# Fitting a nanobody to a GNAT family acetyltransferase

How does a binder cover greasy side chains without stranding the charges and backbone groups beside them? That was the problem on this GNAT family acetyltransferase from Actinomycetaceae, where isoleucines lay among lysine, glutamate and exposed peptide bonds. All structures and binding effects here came from computation, not measurement.

Target: MAIKIVNEASKVVVDGMNRLLPQLSSSATSMSEEDVARFLEQPSTTLFVYTPDDDPDNILGMLTLVVFEIPTGIRAWVEDVVVAEETRGQGAGRQLVDASVEYAHKIGAKTVDLTSRPTREAANRLYRRTGFEQRETNVYRYNC

Starting nanobody: EVQLVESGGGLVQAGGSLRLSCVASGIINDNRVIAWYRQPPGNERDWVATIYRRHRNYADSVKGRFTVSRDNAKNTLYLQMNSLEPEDTATYYCWDFKKNIWGQGTLVTVSS

Co-folded model of the target and the binder:
Amino acid sequence: MAIKIVNEASKVVVDGMNRLLPQLSSSATSMSEEDVARFLEQPSTTLFVYTPDDDPDNILGMLTLVVFEIPTGIRAWVEDVVVAEETRGQGAGRQLVDASVEYAHKIGAKTVDLTSRPTREAANRLYRRTGFEQRETNVYRYNC
Amino acid sequence: EVQLVESGGGLVQAGGSLRLSCVASGIINDNRVIAWYRQPPGNERDWVATIYRRHRNYADSVKGRFTVSRDNAKNTLYLQMNSLEPEDTATYYCWDFKKNIWGQGTLVTVSS
Repeated sequence: MAIKIVNEASKVVVDGMNRLLPQLSSSATSMSEEDVARFLEQPSTTLFVYTPDDDPDNILGMLTLVVFEIPTGIRAWVEDVVVAEETRGQGAGRQLVDASVEYAHKIGAKTVDLTSRPTREAANRLYRRTGFEQRETNVYRYNC
Repeated sequence: EVQLVESGGGLVQAGGSLRLSCVASGIINDNRVIAWYRQPPGNERDWVATIYRRHRNYADSVKGRFTVSRDNAKNTLYLQMNSLEPEDTATYYCWDFKKNIWGQGTLVTVSS
């Protein structure tokens, strides 16, 4: 099993992302190759994918890392973590998270943040196992 | 398409200094995250230093001895290596974090 950073849109990448998107949101719509290319070209975003060693075109998980500079330093956020159901128990989620955290550390981010619904029990266990701490803080949302 | 070419390697005595260059065929600017890695003989590549905007980050083994810098006008990244030790002997690579593109490398040999 290998973690890769995706830097170009291709049919393999587009199809793989579109297979995984419904697991993140039941209302997700498919991305076109142009949509994926625009997403990948964003300076602040990095797409990590999880693939079998013997089938590197088979994307079985993905993670988006957002890294940006603010006056107080470099910040990093983990977004849209998903692993295909057929790969559960193979450590895919841990490998994706570990790779993203290592990447953020080497860039110089002082923290890596994420949010996770309390009902996402497996995800919350994963984040604790990989070294994330639950913070005592508020998350506010403004609906536009 | 980004291509990276390292240069400046060579033989140097312990305690000496060397400056490596990494020239990109594409545009290097403050938004690019580029790093130096090194591969000692028979070993895996180890991270050395990263430059991103005004921030520089270093592996513990090189802090205080190595300095990374960038000249955007020349599309060039530099690694200034001071107080070199035999353990610094390696092939040095630059790497673009997002494009996941490596250069061909430049060999640095530090003799005692």

Numbering ran sequentially along each chain, without an antibody scheme, and every mutation was in the binder.

At the start, binder CDR2 reached target E69 and I74, on strands. Binder framework residues Y37 and W47 met target K106, on a helix that also carried I107. Binder CDR3 stretched from that helix to target I5 and N7.

## Y52D/R54L/N57Q

The first trial, Y52D/R54L/N57Q in CDR2, decreased predicted affinity sharply. Binder Y52 had covered target I74 and I107, R54 had formed a salt bridge with target E69, and N57 had hydrogen-bonded to the target helix's backbone. The variant could not be placed reliably, so its contacts were unknown and no single mutation could be blamed.

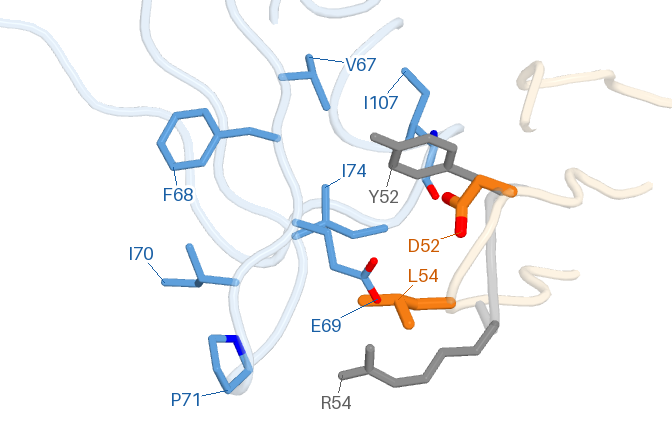
Y52D and R54L laid onto the earlier pose near target E69, P71, I74 and I107, with old side chains gray, new ones orange and target residues blue. In every panel, a dashed line is a polar contact in that particular model; the text counts only contacts that most of the models share.

## V33P

With V33P in CDR1, predicted affinity increased, giving a new running best. Valine and proline both rested against target I107, so contacts alone did not explain the gain. Proline's ring may have steadied the loop.

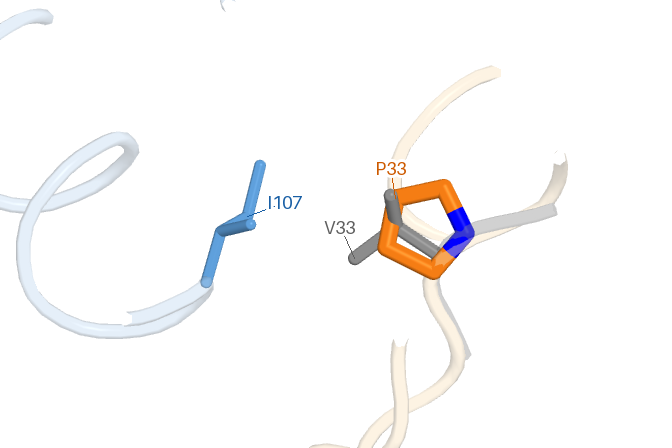
V33P beside target I107.

## F97M

Predicted affinity increased again with F97M in CDR3, which was carried forward. Phenylalanine had touched target Y103, K106 and I107. Methionine kept Y103 and I107, while binder N100 gained contact with target I5. A flexible hydrophobic chain perhaps fitted the helix better than a rigid ring.

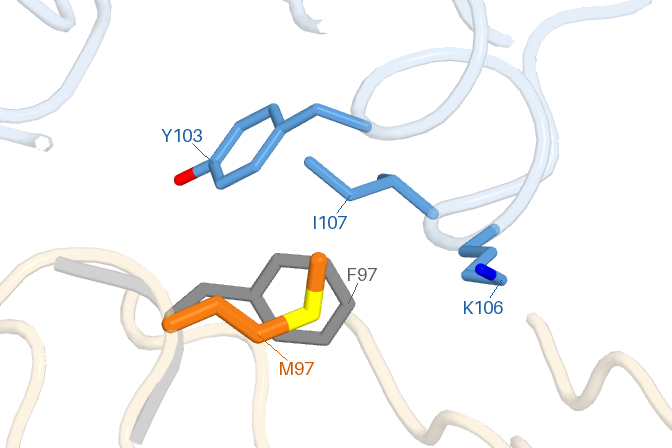
F97M with target Y103, K106 and I107.

## K98H

K98H in CDR3 left predicted affinity essentially unchanged and was set aside. Lysine had hydrogen-bonded to the backbone of target L40, Q42 and T45. Histidine kept the bonds to Q42 and T45 and leaned against E41 and P43, apparently an even trade.

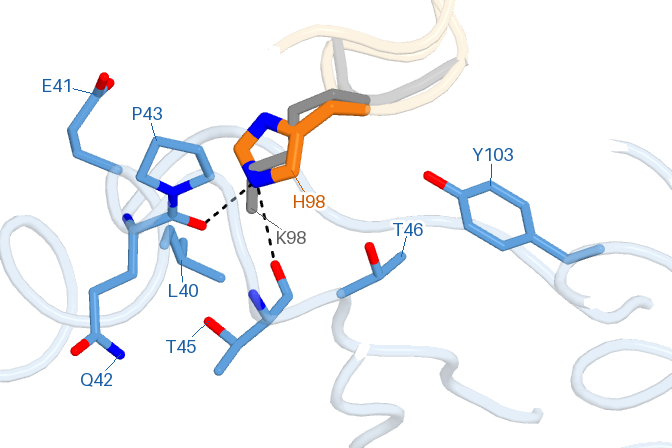
K98H among target L40, E41, Q42, P43 and T45.

## Y52F

Predicted affinity held steady with Y52F, and tyrosine stayed. Either ring covered target I74 and I107, suggesting that the hydroxyl added little.

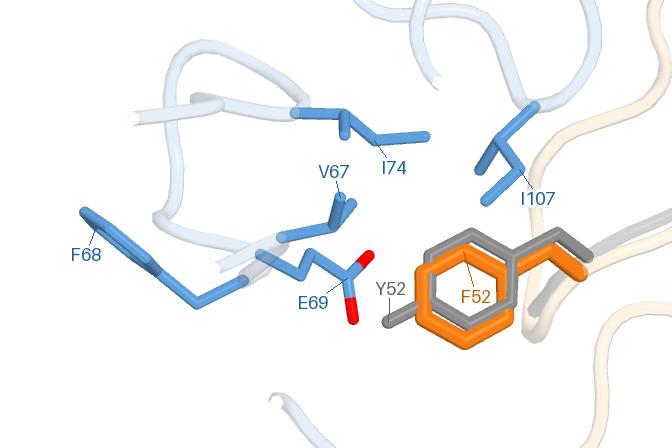
Y52F near target I74 and I107.

## K98M

K98M decreased predicted affinity and was dropped. Methionine lay against target P43 but lost lysine's hydrogen bonds to the target backbone. Since histidine had been tolerated, this position seemed to need a hydrogen-bond donor more than lysine itself.

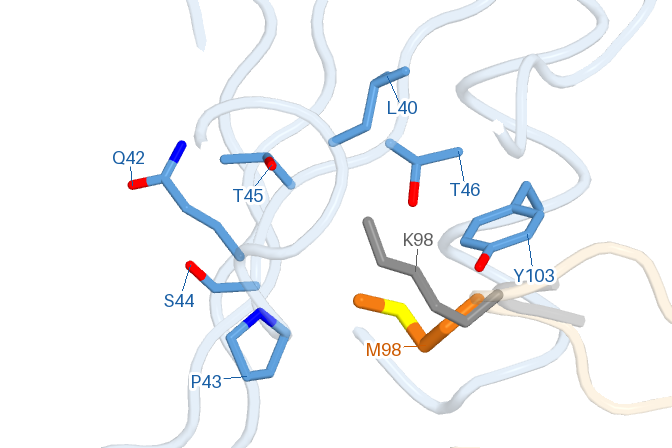
K98M near target L40, Q42, P43 and T45.

## N100E

N100E in CDR3 increased predicted affinity and joined the running best. Like asparagine, glutamate touched target I5, but it added a hydrogen bond to that residue's backbone, plausibly through its longer reach. Other contacts shifted too: binder W95 left I5, K98 let go of target L40 and took over K99's backbone bond to target N7, and H55 reached target G73.

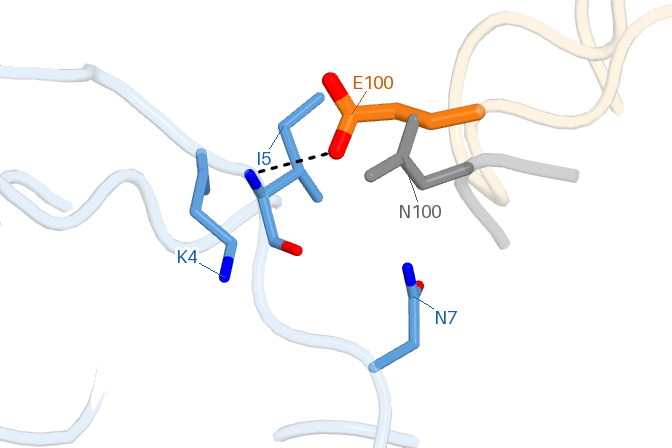
N100E beside target K4, I5 and N7.

## P33I

Predicted affinity decreased with P33I, so proline remained. Isoleucine still met target I107, but binder M97 lost that residue and E100 lost its bond to target I5. The extra bulk may have displaced CDR3.

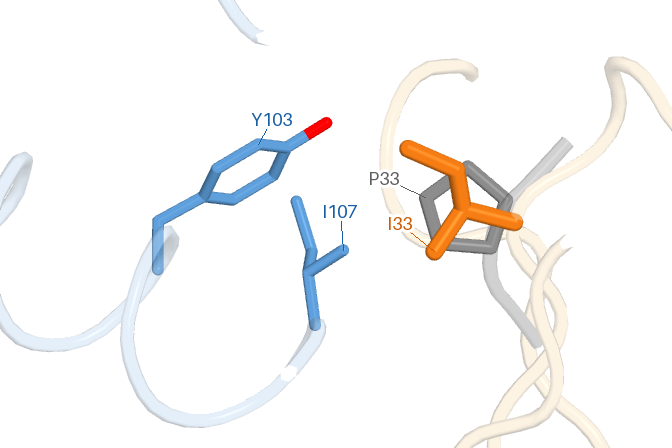
P33I with target Y103 and I107.

## N31S

N31S in CDR1 made no real difference to predicted affinity and was not kept. Asparagine had rested on target P43, which the shorter serine only grazed. Binder R53 also lost its salt bridge to target E69, at no evident cost.

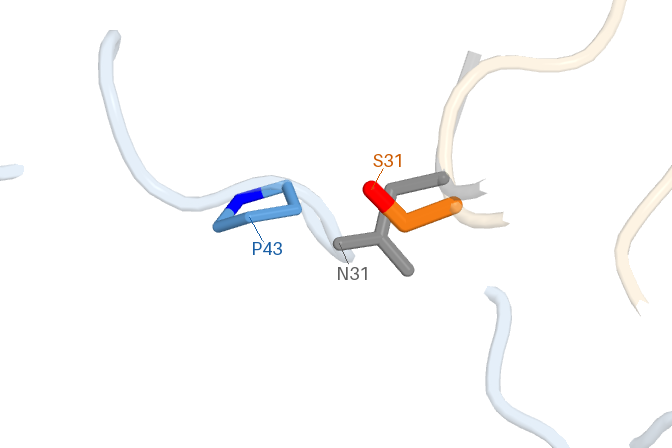
N31S next to target P43.

## Y52R/N57S/K99F

A large decrease in predicted affinity followed Y52R/N57S/K99F, and the running best stood. Binder R52 only brushed the target where tyrosine had covered I74 and I107. S57 kept the backbone bond to target K106 but lost H105 and G108, while F99 touched target N7 as lysine had. Losing the aromatic cover was a plausible cause, though the trial did not isolate it.

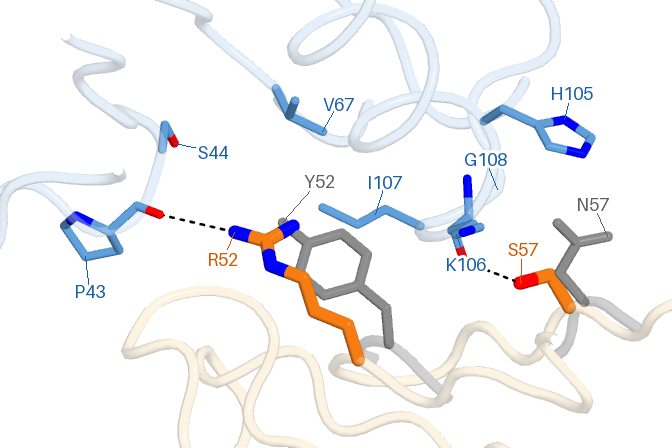
Y52R and N57S near target V67, H105, K106, I107 and G108.

## N31Y

With N31Y, predicted affinity stayed about level, and asparagine was retained. Tyrosine also lay against target P43. Small and large side chains had now fared alike, suggesting an undemanding position.

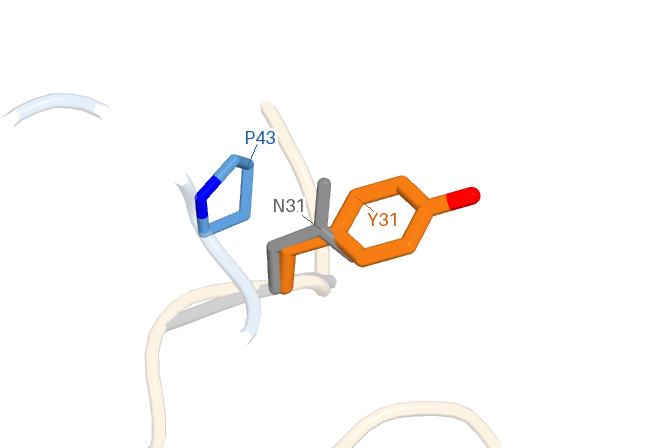
N31Y next to target P43.

## T50D

T50D in CDR2 decreased predicted affinity steeply and was discarded. Threonine had nestled against target K106 and hydrogen-bonded to its backbone. Aspartate hardly reached it, and binder Y37 and W47 lost K106 too, although H55 gained helix contacts. An acid near lysine might look attractive, but a carboxylate cannot replace a hydroxyl as a hydrogen-bond donor.

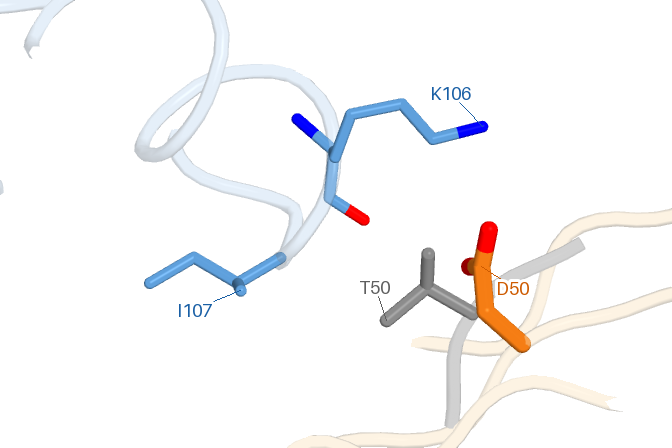
T50D by target K106 and I107.

## P33M/H55Y/N57Y

Predicted affinity decreased greatly with P33M/H55Y/N57Y, which went no further. Binder P33 had touched target I107, H55 had bonded to target E69, and N57 to the backbone of target H105 and K106. No dependable binding geometry emerged, leaving the cause unresolved.

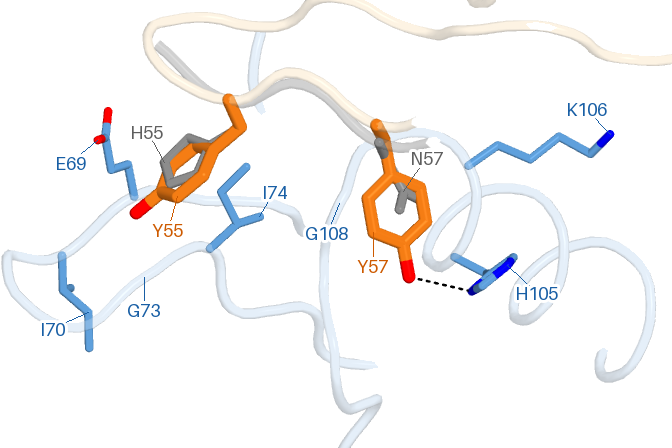
H55Y and N57Y with target E69, I74, H105, K106 and G108.

## R32N/H55Y/K99R

R32N/H55Y/K99R increased predicted affinity and became the running best. Binder position 32, in CDR1, made no lasting target contact before or after, and R99 only skimmed target N7, which lysine had touched. Y55 preserved histidine's hydrogen bond to target E69 and its packing against E69, G73 and I74. These contacts did not explain the gain, and no mutation could take sole credit. Still, tyrosine evidently could fit at 55, pointing suspicion in the previous trial toward P33M, N57Y or the combination.

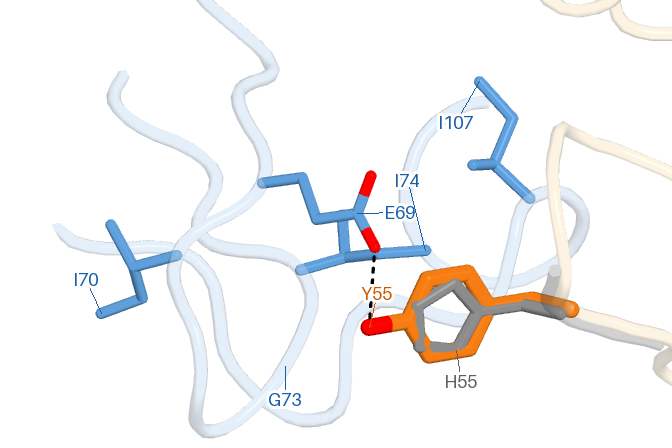
H55Y among target E69, G73 and I74.

## T50Q

T50Q brought a large decrease in predicted affinity, so threonine stayed. Glutamine kept the backbone bond to target K106 and even reached I107. But binder N57 lost its bonds to the helix backbone, and Y55 its bond to target E69. As with aspartate, replacing the compact threonine seemed to unsettle its neighbours.

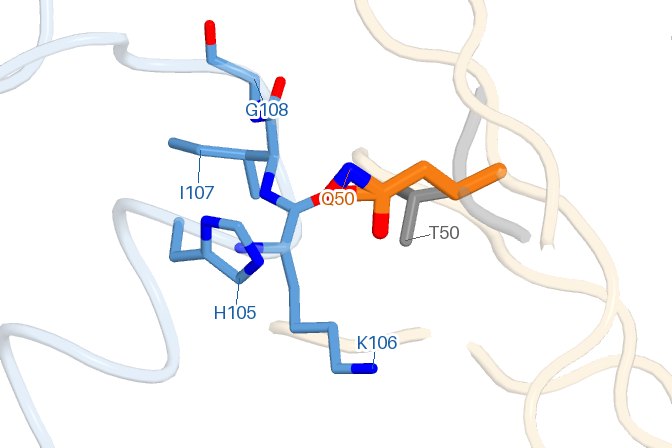
T50Q by target H105, K106, I107 and G108.

## E100Y

Predicted affinity decreased with E100Y, and glutamate was kept. Tyrosine lay against target K4 and I5 but gave up the bond to I5's backbone, while binder N57 lost its bond to target K106. Added packing apparently did not repay those losses.

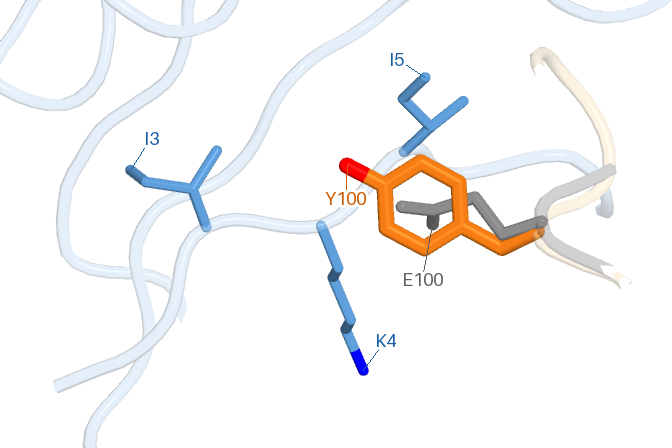
E100Y beside target K4 and I5.

## The final design

The best design overall carried R32N/V33P/H55Y/F97M/K99R/N100E. Its modelled interface was confident, and its predicted affinity had increased greatly over the start.

Final nanobody: EVQLVESGGGLVQAGGSLRLSCVASGIINDNNPIAWYRQPPGNERDWVATIYRRYRNYADSVKGRFTVSRDNAKNTLYLQMNSLEPEDTATYYCWDMKREIWGQGTLVTVSS

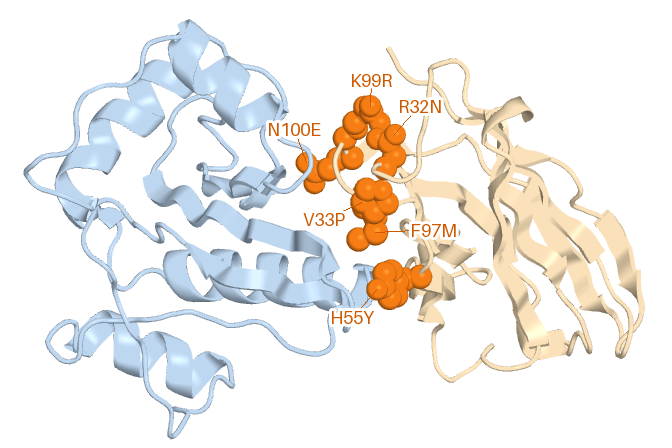
The whole final complex, with the target pale blue, the binder pale orange and side chains that differ from the start as orange spheres.

## What this target wanted

The predictions favored a close fit around target K106 and I107: compact, hydrogen-bonding threonine at binder position 50, proline at 33, flexible methionine at 97 and an aromatic ring at 52. Binder Y37, W47 and N57 also held this helix, and R53, R54 and Y55 engaged target E69, though none was tested alone.

In CDR3, they favored side chains that bonded to the target backbone: a donor such as lysine or histidine at 98, and glutamate at 100. Position 31 was permissive. They disfavored aspartate or glutamine at 50, isoleucine at 33, trading backbone hydrogen bonds for packing at 98 or 100 and, less certainly, replacing the ring at 52 with a charge.